Designing a nanobody against a TIGR04540 family protein

The target is a TIGR04540 family protein from Bacilli: MDFRRFYRTQRELGTAINEIIDAYWAEQLNDQQLSEKVKSIYKWNQEKLMKEQDFTTVIRQMCGKRRLKIVKDVLNNTEKA

The starting nanobody, numbered sequentially along the chain, is: QVQLVESGGGSVQAGGSLRLSCAASGSTSDVFDYGWFRQAPGKEREGVAALRTKIGRTYYANSVKGRFTVSLDNAKNTVYLQMNSLKPEDTALYYCAAALSFSLGVLSESAYDYWGQGTQVTVSA

All structures and binding effects described here are predicted by computer, not measured in a laboratory.

The first step gives the nanobody threonine in place of Asp33 in CDR1 and histidine in place of Ser103 in CDR3. The pair is computed to be favorable and becomes the current lead. Ser103 hydrogen-bonds to the target's Asn77, whereas the larger histidine rests against it, and the backbone of the binder's Phe102 gains a hydrogen bond to the same asparagine. Position 33 has no lasting contact in either form. The new fit around Asn77 may explain the gain, but the two substitutions are not tested separately.

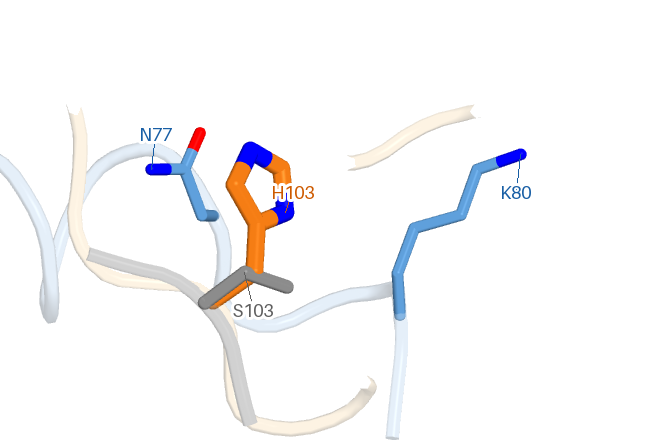
Histidine in place of Ser103 near the target's Asn77 and Lys80, with the old side chain gray, the new one orange and target residues blue. Here and below, any dashes link polar atoms that lie close in one sampled model; the text counts only contacts that most of the models share.

Next come tryptophan in place of Ile55, threonine in place of Ser101 and tyrosine in place of Phe102. By the model, this variant is far less likely to bind, and it is dropped. In the current lead, Ile55 touches the target's Tyr24 and Trp25, Ser101 meets its Asp73, and Phe102 sits among its Asp31, Leu34, Asp73 and Val74. The variant cannot be placed reliably, so there are no new contacts to compare. Extra bulk or a buried hydroxyl could be responsible.

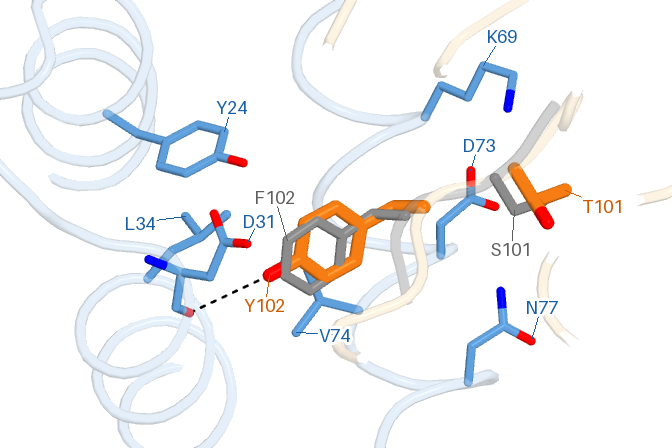
Tyrosine in place of Phe102 and threonine in place of Ser101, with target residues including Asp31, Leu34, Asp73 and Val74.

Arginine in place of Lys54, threonine in place of Ile55 and serine in place of Ala99 are together predicted to be beneficial, and all three are carried forward. In CDR2, Arg54 reaches the target's Trp25, which the lysine did not, although it brings a positive charge near the target's Arg66. Thr55 keeps Trp25 and trades Tyr24 for Glu27, a plausible neighbor for a more polar side chain. The binder's Phe102 picks up Tyr24, while Ser101 loosens from Asp73. Position 99 stays out of the interface. No one substitution can take the credit.

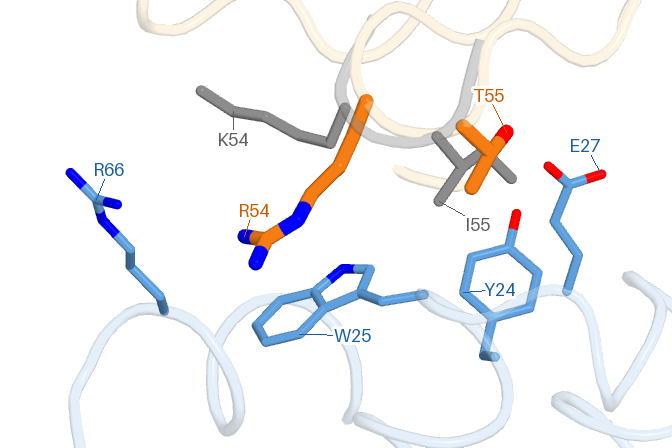
Threonine in place of Ile55 and arginine in place of Lys54, beside the target's Tyr24, Trp25, Glu27 and Arg66.

In CDR3, isoleucine in place of Leu100 and phenylalanine in place of Leu104 are computed to be strongly unfavorable, so both leucines stay. Leu100 makes a backbone hydrogen bond to the target's Lys69, and Leu104 lies against its Asp31 and Ser35. The model finds no convincing arrangement for the variant. Both replacements are still hydrophobic, which suggests a problem of shape: isoleucine branches close to the backbone, and phenylalanine is larger and more rigid than leucine.

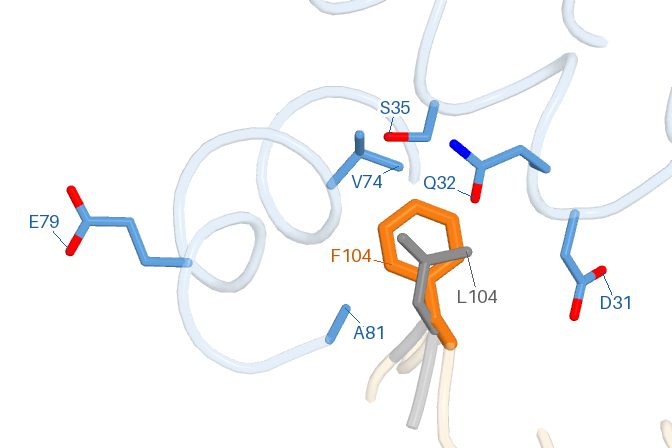
Phenylalanine in place of Leu104, with target residues including Asp31, Gln32, Ser35 and Val74.

With asparagine in place of Thr55, the nanobody is more likely to bind, by the model, and this becomes the current lead. Threonine leans on the target's Trp25 and Glu27. Asparagine keeps the Trp25 contact and adds a hydrogen bond to that residue's backbone. Elsewhere in the binder, Phe32 now reaches Trp25 too, Leu104 shifts from the target's Ser35 to Gln32, and Arg57 loses a salt bridge with the target's Asp31. As the only substitution, asparagine accounts for the gain, probably because its amide has the reach and geometry to meet the target's main chain.

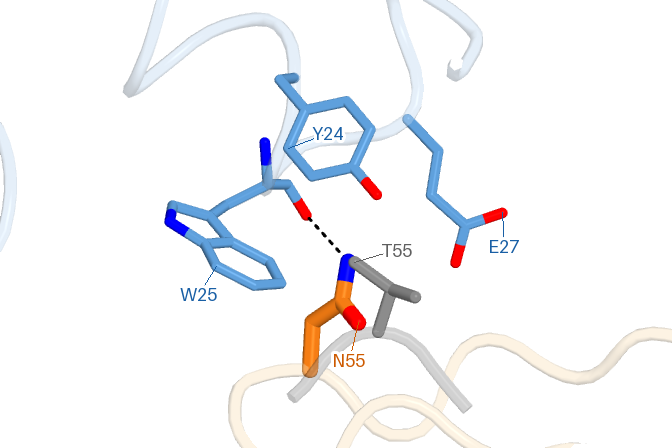
Asparagine in place of Thr55, next to the target's Tyr24, Trp25 and Glu27.

Methionine in place of Leu100 is predicted to be neutral, and the current lead keeps leucine. The hydrogen bond to the target's Lys69 survives, and the binder's Ser101 regains contact with the target's Asp73. Since position 100 bonds through its backbone, one flexible hydrophobic side chain can apparently stand in for another.

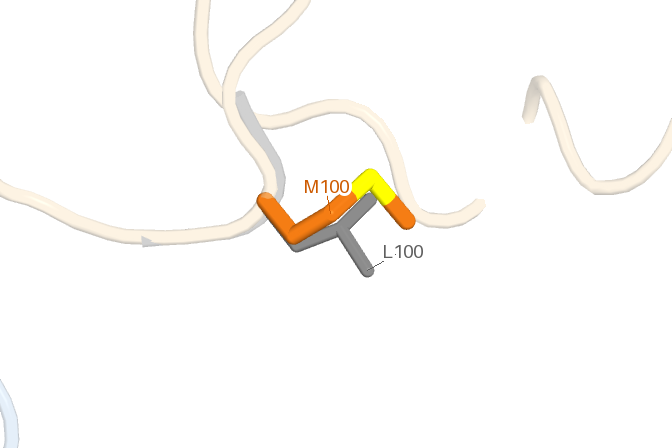
Methionine in place of Leu100, with no target residue near enough to be drawn.

Serine in place of Asn55, combined with arginine in place of Ser101, is predicted to be strongly deleterious and is set aside. The shorter serine still touches the target's Trp25 but loses the bond to its backbone. Ser101 only grazes the target's Lys69, Asp73 and Asn77, while arginine presses against Asp73 and comes close to the like-charged Lys80. The binder's Arg57 gains a backbone hydrogen bond to Glu27, but Phe102 loses its bond to Asn77 and Leu104 leaves Gln32. The damage could come from either loop, or from both.

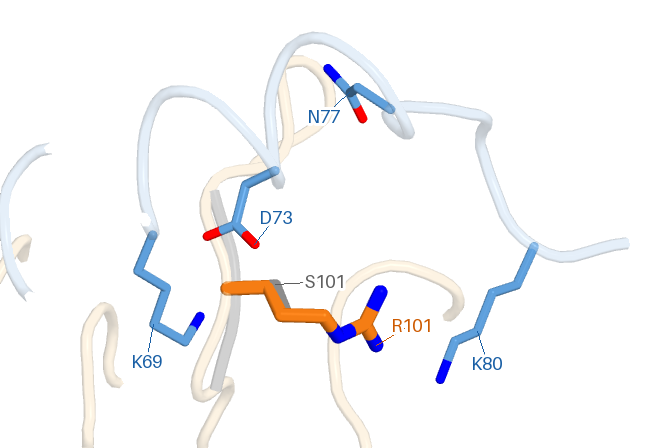
Arginine in place of Ser101, among the target's Lys69, Asp73, Asn77 and Lys80.

Further along CDR3, alanine in place of Ser108 leaves the nanobody about as likely to bind, by the model, and is not adopted. Neither side chain holds a contact with the target, so the serine hydroxyl seems to contribute little.

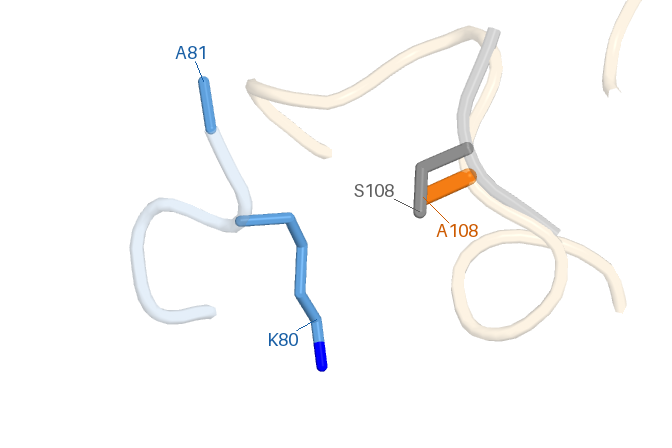
Alanine in place of Ser108, with the target's Lys80 and Ala81.

Lysine in place of Phe102 is computed to be highly unfavorable, and phenylalanine stays. In the current lead, this residue nestles among the target's Tyr24, Asp31, Leu34, Asp73 and Val74, and its backbone hydrogen-bonds to Asp73 and Asn77. With lysine, the model no longer settles on a credible complex. The two aspartates might seem to invite a positive charge, but the result suggests that the site depends on a broad nonpolar ring covering Tyr24, Leu34 and Val74.

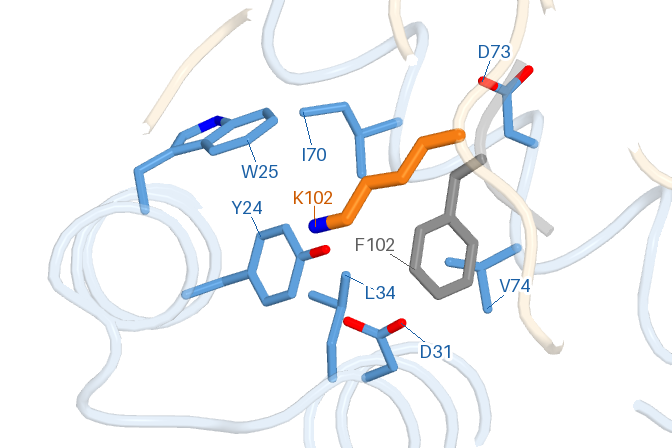
Lysine in place of Phe102, overlaid on the earlier design's pose, with target residues including Tyr24, Asp31, Leu34, Asp73 and Val74.

Another step combines threonine in place of Asn55, alanine in place of Arg57 and serine in place of His103. The result is much less likely to bind, by the model, and the current lead stands. Thr55 touches the target's Trp25 and Glu27 without the backbone hydrogen bond, Ala57 gives up arginine's contact with Glu27, and Ser103 only brushes Asn77. The binder's Phe32 also loses Trp25, and its Arg52 loses a hydrogen bond to Tyr24. New contacts from Ser101 to the target's Asp73 and from Leu104 to Ser35 evidently do not make up for these scattered losses.

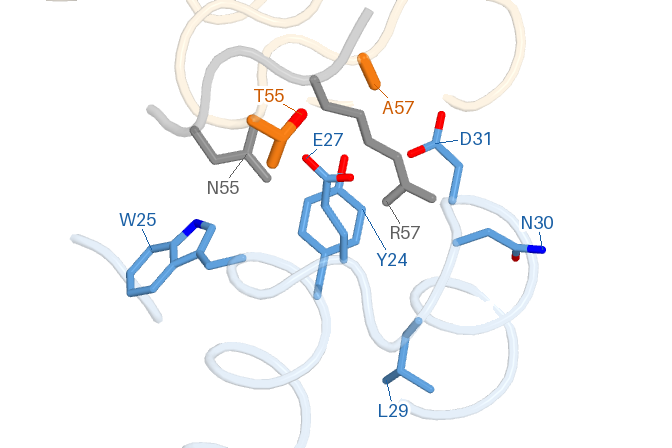
Threonine in place of Asn55 and alanine in place of Arg57, with target residues including Tyr24, Trp25, Glu27 and Asp31.

Arginine in place of Tyr59 and leucine in place of Ser108 are jointly predicted to be deleterious, and neither is kept. Tyr59, in CDR2, lies against the target's Asp31 and hydrogen-bonds to it. Arginine could in principle form a salt bridge there, yet it makes no stable contact. Leu108 merely skims the target's Lys80. The lost tyrosine interaction is the likelier cause, though this step does not isolate it.

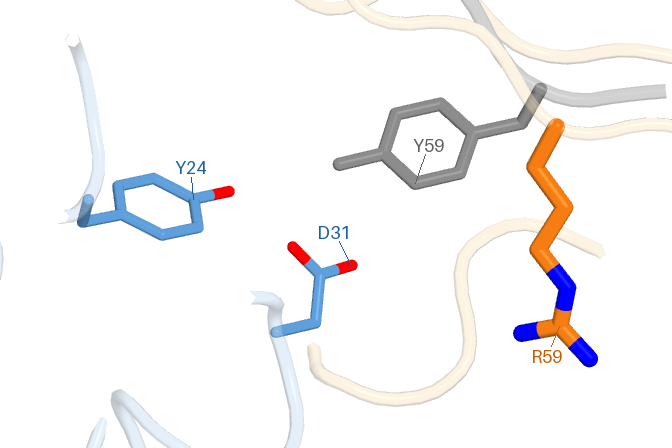
Arginine in place of Tyr59, near the target's Tyr24 and Asp31.

In CDR1, asparagine in place of Phe32 is computed to be unfavorable and is not carried forward. The phenyl ring spans the target's Trp25 and Ile70, while the small polar amide hardly reaches Ile70. CDR2 is affected too: Asn55 loses its hold on Trp25, hydrogen bond included, and Arg57 leaves Glu27, although Leu104 in CDR3 picks up Ser35. Phe32 therefore seems both to cover a hydrophobic patch and to help keep the neighboring loop seated.

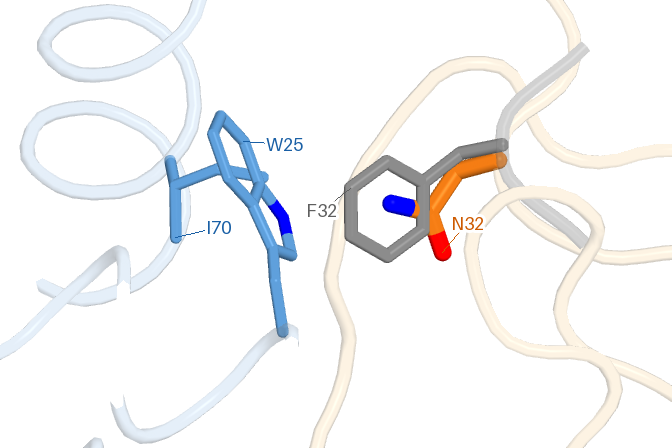
Asparagine in place of Phe32, with the target's Trp25 and Ile70.

The effect of asparagine in place of Ser108 is predicted to be neutral, so serine remains. Asparagine reaches Ala81 at the end of the target chain, where serine has no regular partner. A contact this peripheral appears to be worth little.

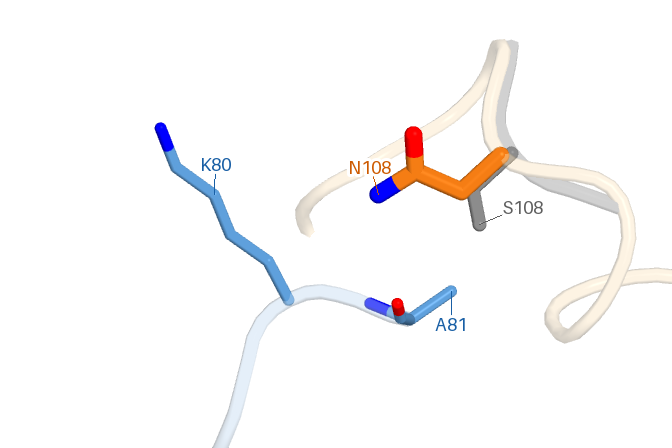
Asparagine in place of Ser108, beside the target's Lys80 and Ala81.

Leucine in place of Arg54, leucine in place of Arg57 and phenylalanine in place of His103 make the nanobody far less likely to bind, by the model, and are discarded. The original residues touch the target's Trp25, Glu27 and Asn77, respectively, and the variant yields no dependable binding arrangement. Glu27 and Asn77 are polar loop residues that may be poor partners for hydrophobic side chains, but the three effects cannot be separated.

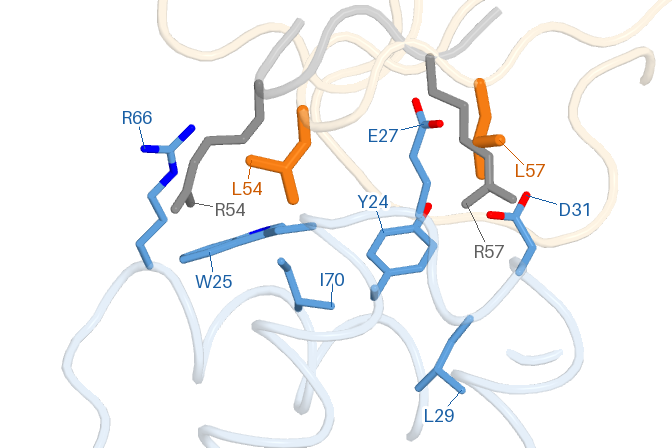
Leucines in place of Arg57 and Arg54, with target residues including Trp25, Glu27, Asp31 and Arg66.

Lysine in place of Arg54 is computed to make no real difference, and the current lead keeps arginine. Lysine now touches the target's Trp25 as arginine does, without the close approach to Arg66. Either long, basic side chain seems to serve, and easing that apparent repulsion brings no clear predicted benefit.

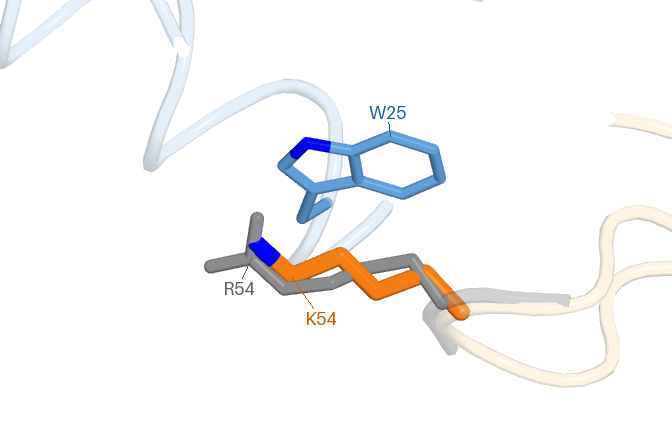
Lysine in place of Arg54, next to the target's Trp25.

Isoleucine in place of Asn55 and serine in place of His103, both starting residues, are predicted to be deleterious together, leaving the current lead unchanged. Ile55 contacts the target's Tyr24 and Trp25, but its hydrocarbon side chain cannot form a hydrogen bond, and Ser103 scarcely meets Asn77. The binder's Phe32 and Arg57 lose Trp25 and Glu27, while Ser101 and Leu104 gain Asp73 and Ser35. This fits a preference for Asn55 and perhaps His103, without showing how much each contributes.

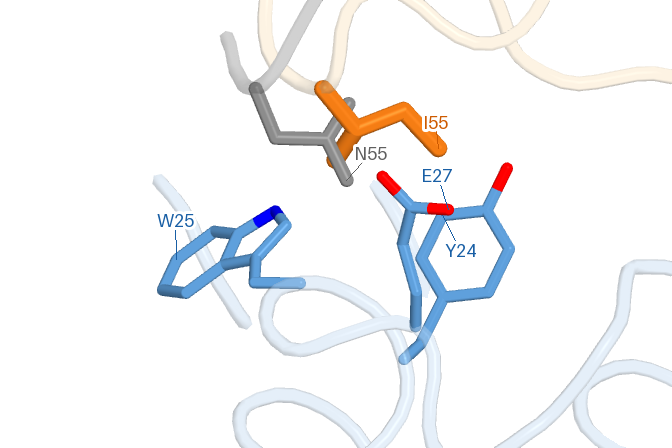
Isoleucine in place of Asn55, with the target's Tyr24, Trp25 and Glu27.

The best design overall carries Thr33, Arg54, Asn55, Ser99 and His103. By the model, it is far more likely to bind than the starting nanobody, and its interface is predicted with confidence.

Its sequence is: QVQLVESGGGSVQAGGSLRLSCAASGSTSDVFTYGWFRQAPGKEREGVAALRTRNGRTYYANSVKGRFTVSLDNAKNTVYLQMNSLKPEDTALYYCAASLSFHLGVLSESAYDYWGQGTQVTVSA

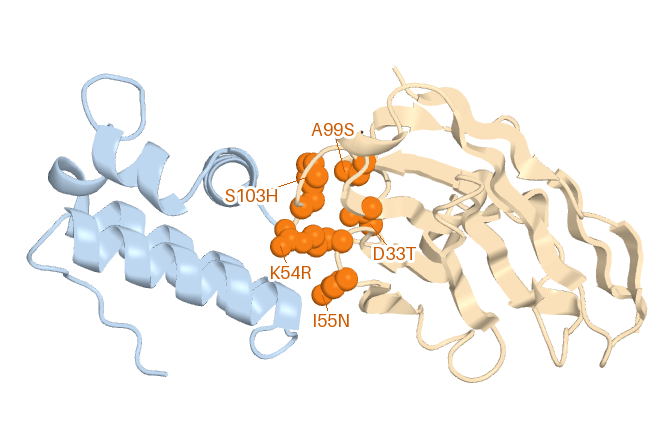
The whole final complex, with the target pale blue, the binder pale orange and the side chains that differ from the start shown as orange spheres.

Against this target, the predictions favor two aromatic anchors on the binder: Phe102 in the site around the target's Tyr24, Leu34 and Val74, and Phe32 across its Trp25 and Ile70. They also favor asparagine at binder position 55, where an amide can bond to the backbone of Trp25. With less direct evidence, they support keeping the binder's Arg52 and Tyr59 as polar partners for the target's Asp31, Arg57 beside Glu27, His103 against Asn77, and Leu104 against Asp31 and Gln32. There is more freedom at binder position 54 (arginine or lysine), 100 (leucine or methionine) and 108 (serine, alanine or asparagine).

The clearest things to avoid, by the model, are lysine at binder position 102 and asparagine at 32, each of which gives up a nonpolar ring. Enlarging the residues at 101, 102 or 104, or making 54, 57 and 103 hydrophobic, is also disfavored, though only in combination with other substitutions.